# Side-chain preferences of a nanobody against a class IV adenylate cyclase

The site on this class IV adenylate cyclase from Thermoprotei posed a problem of mixed chemistry. Helical lysines, acidic residues and hydrophobic strand residues lay close together, so a binder had to cover nonpolar surface while accommodating charges of both signs. All structures and binding effects described here were computed, and none was measured.

Target sequence: MKEREIKFRLVGKESYMKLKEWLSKECSLKSEVLEIDDYFQHPCRDFGLTDEALRLRRDERKDQVKIYLTYKGPRETSYMKVREEINIELASSKWHDEMMKILLEKLGFKHIATIEKQRIEYDCKSYTASLDIVKDLGLFVEFELKPEANPSELFGDIEKILDQNVELELVEQTYLELLLSGIRN

Starting nanobody (VHH, 123 residues): QVQLQESGGGLVQAGGSLRLSCTASGRTSRIYEMGWFRQAPGKEREFVATVILSVDTTDYADSVKGRFTISRDNAKNTVYLQMNSLKPEDTAVYYCAASSSFITNDPNEFDYWGQGTQVTVSS

A model of the two together, with the target as the first chain:
Amino acid sequence: MKEREIKFRLVGKESYMKLKEWLSKECSLKSEVLEIDDYFQHPCRDFGLTDEALRLRRDERKDQVKIYLTYKGPRETSYMKVREEINIELASSKWHDEMMKILLEKLGFKHIATIEKQRIEYDCKSYTASLDIVKDLGLFVEFELKPEANPSELFGDIEKILDQNVELELVEQTYLELLLSGIRN
Amino acid sequence: QVQLQESGGGLVQAGGSLRLSCTASGRTSRIYEMGWFRQAPGKEREFVATVILSVDTTDYADSVKGRFTISRDNAKNTVYLQMNSLKPEDTAVYYCAASSSFITNDPNEFDYWGQGTQVTVSS
Repeated sequence: MKEREIKFRLVGKESYMKLKEWLSKECSLKSEVLEIDDYFQHPCRDFGLTDEALRLRRDERKDQVKIYLTYKGPRETSYMKVREEINIELASSKWHDEMMKILLEKLGFKHIATIEKQRIEYDCKSYTASLDIVKDLGLFVEFELKPEANPSELFGDIEKILDQNVELELVEQTYLELLLSGIRN
Repeated sequence: QVQLQESGGGLVQAGGSLRLSCTASGRTSRIYEMGWFRQAPGKEREFVATVILSVDTTDYADSVKGRFTISRDNAKNTVYLQMNSLKPEDTAVYYCAASSSFITNDPNEFDYWGQGTQVTVSS
């Protein structure tokens, strides 16, 4: 399973609001979530050097909580970020994410960061768009291509978005990398 | 349930300054945005300034840009409005507002409101 995505920083609340309006008209609202992501370092492999990640995600929705354990493999060099992803949904009782955290720590993994974001997801035919307010980091959008989708619609839509005077800055770093470097909004 | 308490209003001469404060109490963990709105007699409530709490991103009405500054103190759950170079047309009741929903400038989308504090600017 390979993730193909592109991330931009949104410059200011005005660009966020313009993009939200555009996505609301051109795409379908999929979800609104509060995501709390805990990242863990392997006890013997330096994930910073190997370009791997292990994430425990808590997605809080209005009526439910979803919990995921996710492994991300090294990024491949291409015109979009491409990496292997193994995603496992856990039982959604409120103590299972805490138990998983304890289990990882007993196995020698170390908690290195928590990333909290408010996320609005949109279904946009060939891609999904995630409009993010990331605590301490700023305002962002991530576009992820659906499996086997051609990127031409996405890049065309990005041009249309830019024509609406939405200010986007390409971000090559993951949110984890931004947080660990101390880069702020 | 969130309660908002404003302070700092008063009478000031044109060209002067005032600093408003608003302290949030209660279940504040789901408050994502706070801001200031104002209402002059006979007019509708209008947007003045907002701050997105998790990222400190601010927004201002055009009529106050460069004169007003919104800021906050997370340790005290307090938001401030520094109002400089005040004009008689800034005379209004100023309301603190908070939203537990996602980001907006629409006063109808703010969930919690303070009682308001009068600001009067004399010429």

Numbering runs sequentially along each chain and follows no antibody scheme. In the starting model, the binder's CDR1 reached target Glu60, Gln118 and Lys13. CDR2 spanned Lys13 and the segment from Ile133 to Gly138, while CDR3 lay against Lys13, Tyr16, Glu32 and Ile133. Each mutant was built on the best design so far, the incumbent, and compared with it.

## Packing by CDR2 and CDR3

Engagement of the target by the V55Q mutant was predicted to wane sharply. Binder Val55, in CDR2, had packed against target Ile133 and Gly138. Glutamine kept the Gly138 contact and hydrogen-bonded to the Leu139 backbone, but left Ile133. The pose shifted, giving CDR1 new contacts with target Leu34, Glu116 and Ile133 while breaking the backbone hydrogen bond between binder Ser54 and target Asp136. A compact nonpolar side chain probably seated this loop better, and the starting design stayed.

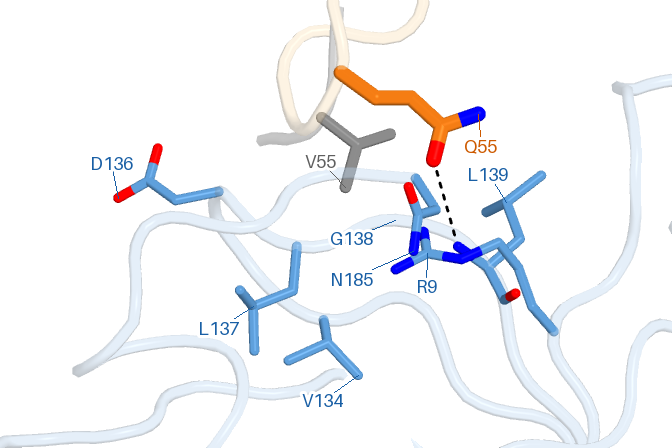
The V55Q swap beside target Asp136, Gly138 and Leu139, with the old side chain gray, the new one orange and target residues blue. Throughout, dashed lines are the polar contacts of just the one model drawn; the discussion ignores those that don't recur across predictions.

The T57V+I103V mutant was a keeper, predicted to bind better, and became the incumbent. In CDR2, Val57 retained threonine's contact with target Lys13 and added Leu139, a natural partner once a methyl had replaced the hydroxyl. In CDR3, the shorter Val103 stayed against target Lys13 and Tyr16 but gave up Ile133. The contributions of the two swaps could not be separated.

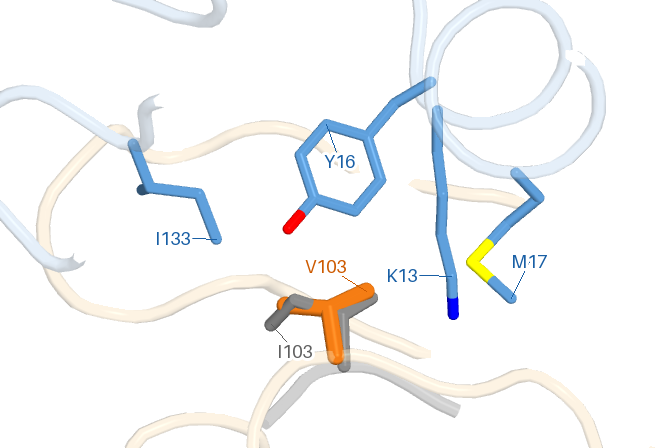
The I103V swap among target Lys13, Tyr16, Met17 and Ile133.

S100T+F102W made little difference to predicted binding. Neither serine nor threonine at CDR3 position 100 touched the target steadily. Binder Phe102 had only grazed target Lys20 and Glu32, whereas tryptophan packed against both and against Ile120. The added contact brought no evident benefit, and neither swap was retained.

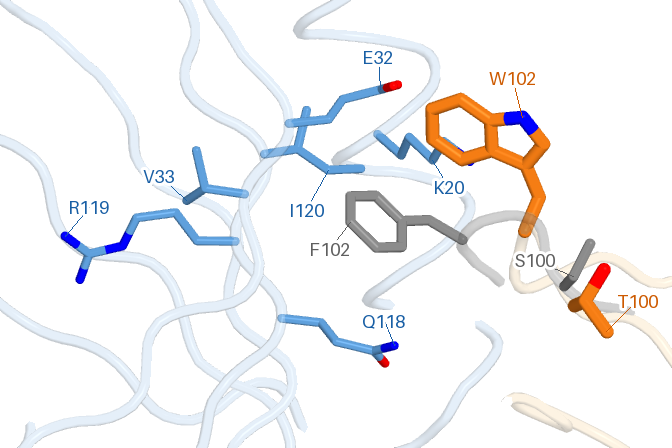
The F102W and S100T swaps, with target Lys20, Glu32 and Ile120 among the residues drawn.

## CDR1 and its polar partners

E33D was flagged for a predicted loss of affinity and set aside. Glutamate and aspartate at this CDR1 position both formed a salt bridge with target Lys13, and binder Val57 gained a contact with target Gly12. The contacts did not explain the loss, although the shorter acid may have reached the lysine with poorer geometry.

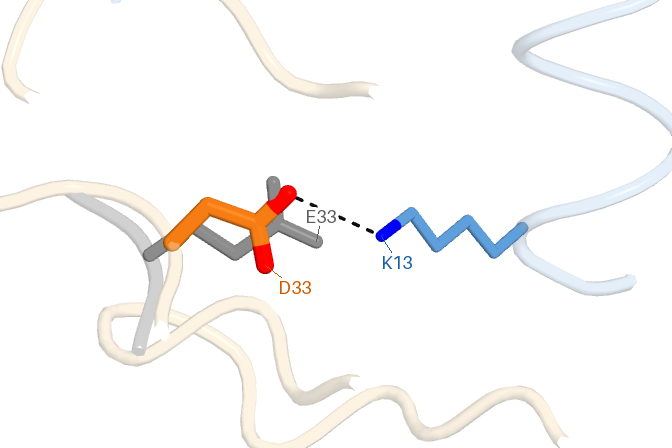
The E33D swap next to target Lys13.

Predicted engagement by the R30T mutant persisted essentially unchanged. Binder Arg30, in CDR1, had formed a salt bridge with target Glu60, and threonine made no lasting contact in its place. That ion pair apparently contributed little, as is common where water competes for the charges. The incumbent kept its arginine.

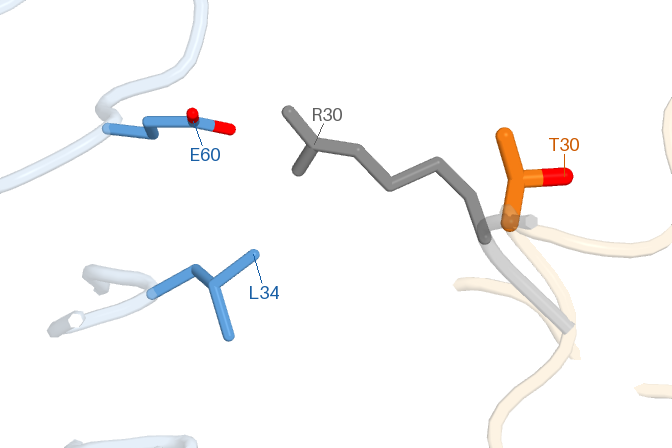
The R30T swap near target Leu34 and Glu60.

The Y32N mutant was predicted to bind the target better and took over as the incumbent. Binder Tyr32, in CDR1, had rested against target Gln118, whereas asparagine hydrogen-bonded to it. Amides can both donate and accept hydrogen bonds, so a small polar partner plausibly suited this glutamine better than an aromatic ring did.

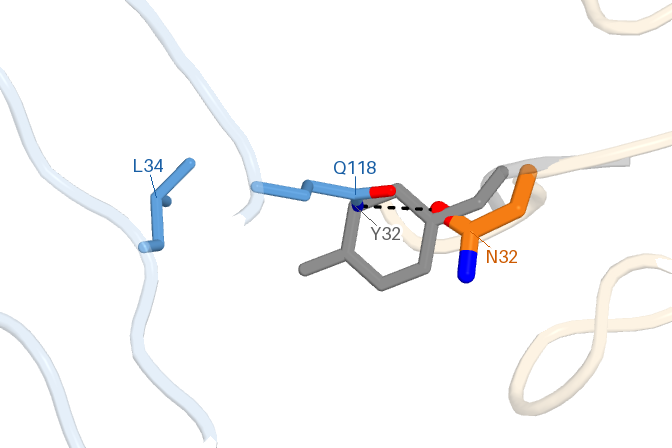
The Y32N swap beside target Gln118 and Leu34.

N32D+D59E made predicted binding weaker and was rejected. Binder Asp32 preserved the hydrogen bond to target Gln118 but introduced a charge. In CDR2, Glu59 lay against target Lys13 as aspartate had, while its longer side chain brought the carboxylate close to target Glu14. Repulsion there was a plausible cause, though the swap at position 32 may also have cost affinity.

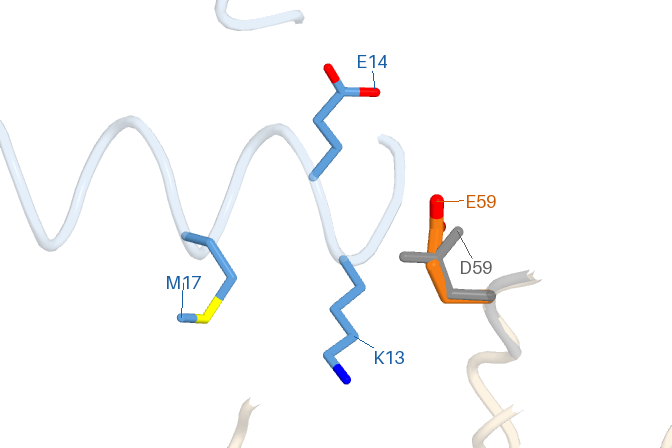
The D59E swap near target Lys13, Glu14 and Met17.

## The lysine-bearing helix and the Asp136 loop

T50V was flagged for lower predicted affinity and was not kept. Binder Thr50, in CDR2, had hydrogen-bonded to target Lys13, but valine made only glancing contact. Because the two side chains are nearly the same shape, the loss pointed to the hydroxyl as the useful feature.

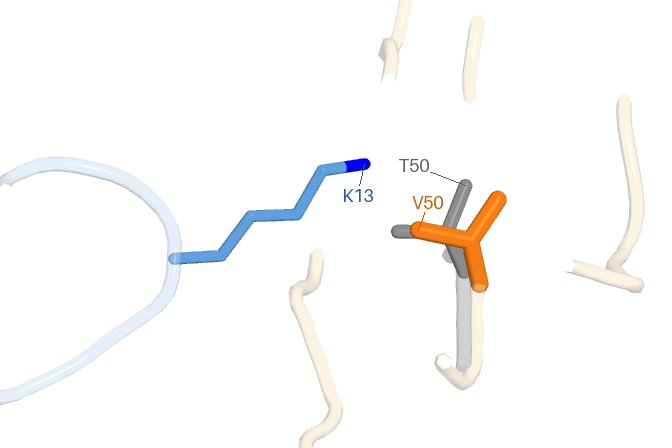
The T50V swap next to target Lys13.

Engagement by the T50I+S54D mutant fell steeply in the prediction, leaving the incumbent in place. Binder Ile50 packed against target Lys13 without threonine's hydrogen bond. At CDR2 position 54, aspartate kept serine's contact with target Lys135 and its backbone bond to Asp136, but placed a negative charge near target Glu116. Both the missing hydroxyl and the repulsion could have contributed.

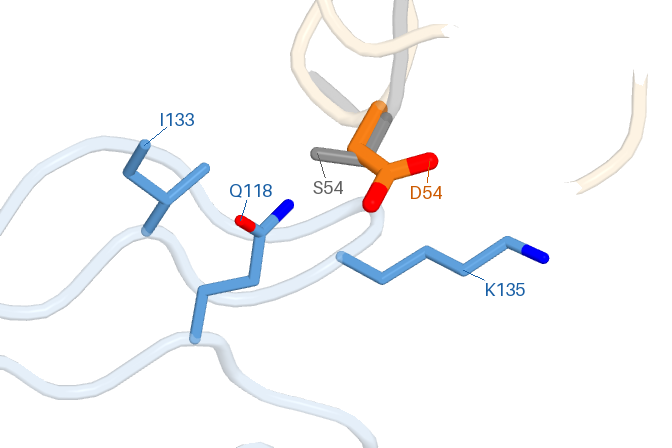
The S54D swap among target Gln118, Ile133 and Lys135.

The T104Y mutant was dropped, with a prediction of poorer binding. Tyrosine preserved the backbone hydrogen bond from this CDR3 position to target Lys13 and added a hydrogen bond to Lys20, while binder Phe102 gained contact with target Gln118. These additions left the decline unexplained.

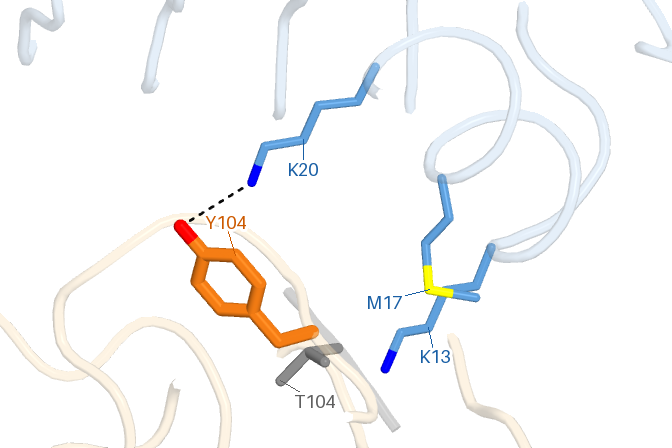
The T104Y swap beside target Lys13, Met17 and Lys20.

V55M+T104E made predicted binding far weaker and was discarded. Binder Val55 had covered target Ile133 and Gly138, and binder Thr104 had bonded through its backbone to Lys13. The mutant could not be placed reliably on the target, so its contacts were unknown. Both swaps replaced a short, branched side chain with a longer one, but neither could be blamed individually.

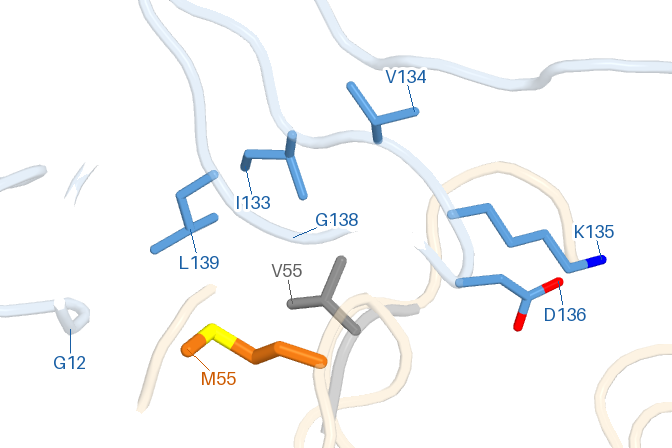
The V55M swap near target Ile133, Gly138 and Leu139.

## CDR2 and position 102 of CDR3

I52V+F102Y was flagged for a predicted drop in affinity and was not adopted. In the incumbent, CDR2 residue Ile52 packed against target Lys13 and Leu139. Valine lost both contacts and only brushed Ile133. Binder Tyr102 skimmed target Lys20 and Glu32, little more than phenylalanine's slight contact with Lys20. Lost packing at position 52 seemed the likelier cause, although the pair did not isolate it.

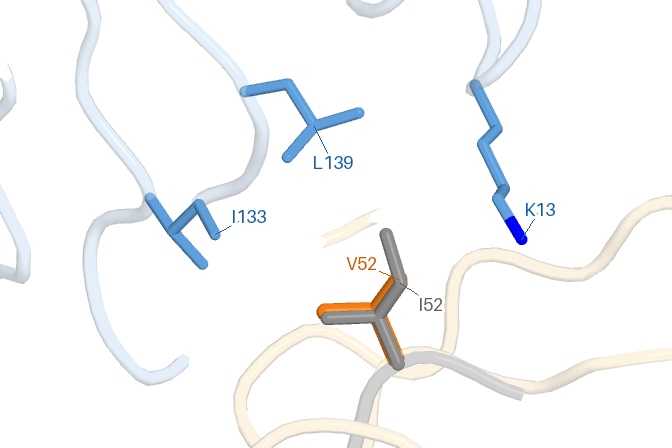
The I52V swap among target Lys13, Ile133 and Leu139.

Predicted engagement by the I52K mutant waned severely, and the incumbent stood. No dependable pose emerged to compare with isoleucine's packing on target Lys13 and Leu139. The swap presumably put a positive charge beside a target lysine, in a space better suited to hydrocarbon.

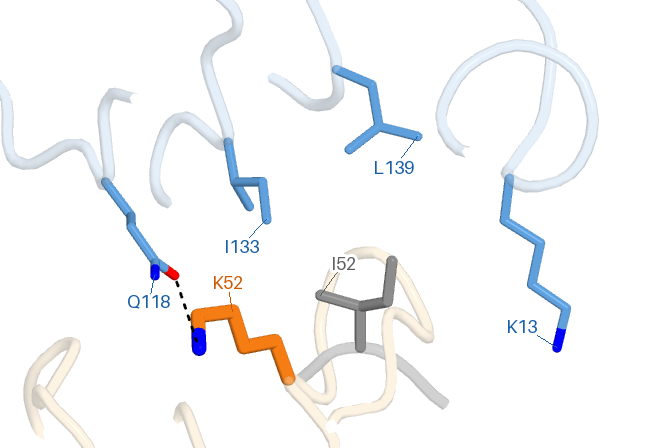
The I52K swap, drawn with target Lys13, Gln118, Ile133 and Leu139.

The S54K mutant was predicted to bind worse and was dropped. Binder Lys54 kept the contact with target Lys135 and the backbone bond to Asp136, and even added a salt bridge with Glu116. The cost of confining a long, charged side chain near Lys135 may have outweighed that bridge. Together with the Asp54 mutant, this suggested that a small neutral residue fitted best between the opposing target charges.

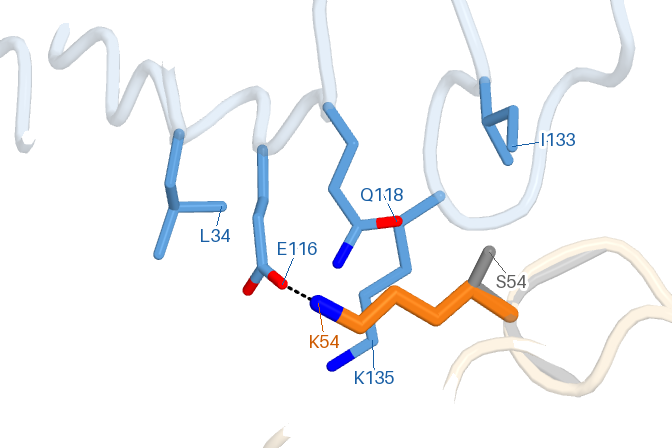
The S54K swap near target Glu116, Gln118 and Lys135.

V57I+F102D made predicted binding stronger, and this mutant became the incumbent. Binder Ile57 stayed against target Leu139 but relinquished valine's contact with Lys13. Binder Asp102 formed a salt bridge with target Lys20, which phenylalanine had scarcely reached. Charge pairing may have suited this spot better than the aromatic rings tried earlier, but the gain belonged to the two swaps jointly.

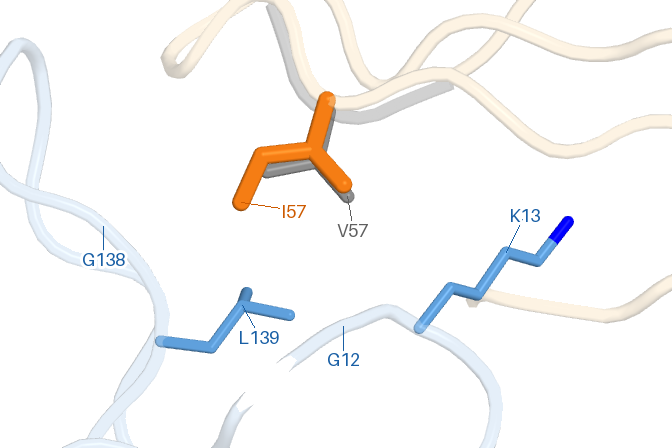
The V57I swap beside target Gly12, Lys13, Gly138 and Leu139.

## The assembled interface

The best design overall carried Y32N+T57I+F102D+I103V relative to the start. It was predicted to bind far better than the starting nanobody, and its interface was modelled with confidence.

Final sequence: QVQLQESGGGLVQAGGSLRLSCTASGRTSRINEMGWFRQAPGKEREFVATVILSVDITDYADSVKGRFTISRDNAKNTVYLQMNSLKPEDTAVYYCAASSSDVTNDPNEFDYWGQGTQVTVSS

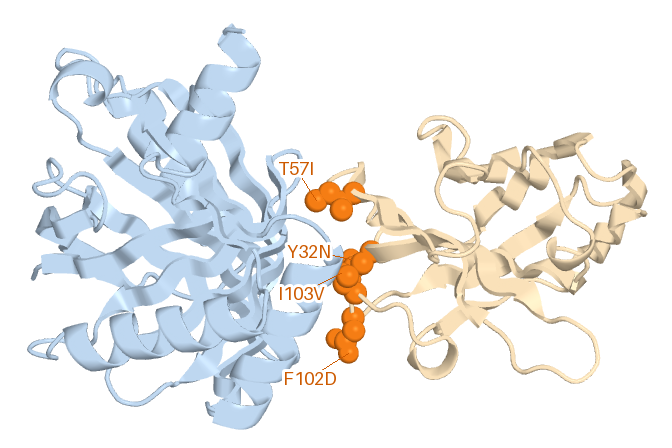
The whole final complex, with the target pale blue, the binder pale orange and side chains that differ from the start shown as orange spheres.

The predictions favored a binder that surrounded target Lys13 with polar partners: a salt bridge from Glu33 and hydrogen bonds from Thr50, Asn105 and the Thr104 backbone, with Asp59 alongside. They also favored aliphatic packing, with binder Ile52 on target Lys13 and Leu139, Val55 on Ile133 and Gly138, Ile57 on Leu139, and Val103 on Lys13 and Tyr16. A small amide at binder position 32 suited target Gln118, and serine at 54 suited the backbone pairing with Asp136. An acid at 102 complemented target Lys20, although the choices at 57, 102 and 103 were supported only in combination. Binder Arg30 appeared dispensable.

The predictions disfavored shortening Glu33, removing the Thr50 hydroxyl, placing lysine at 52 or 54, and substituting glutamine at 55 or tyrosine at 104. Paired swaps also cautioned against shortening Ile52 or bringing acids near target Glu14 and Glu116. An extra hydrogen bond or salt bridge did not by itself ensure better predicted binding.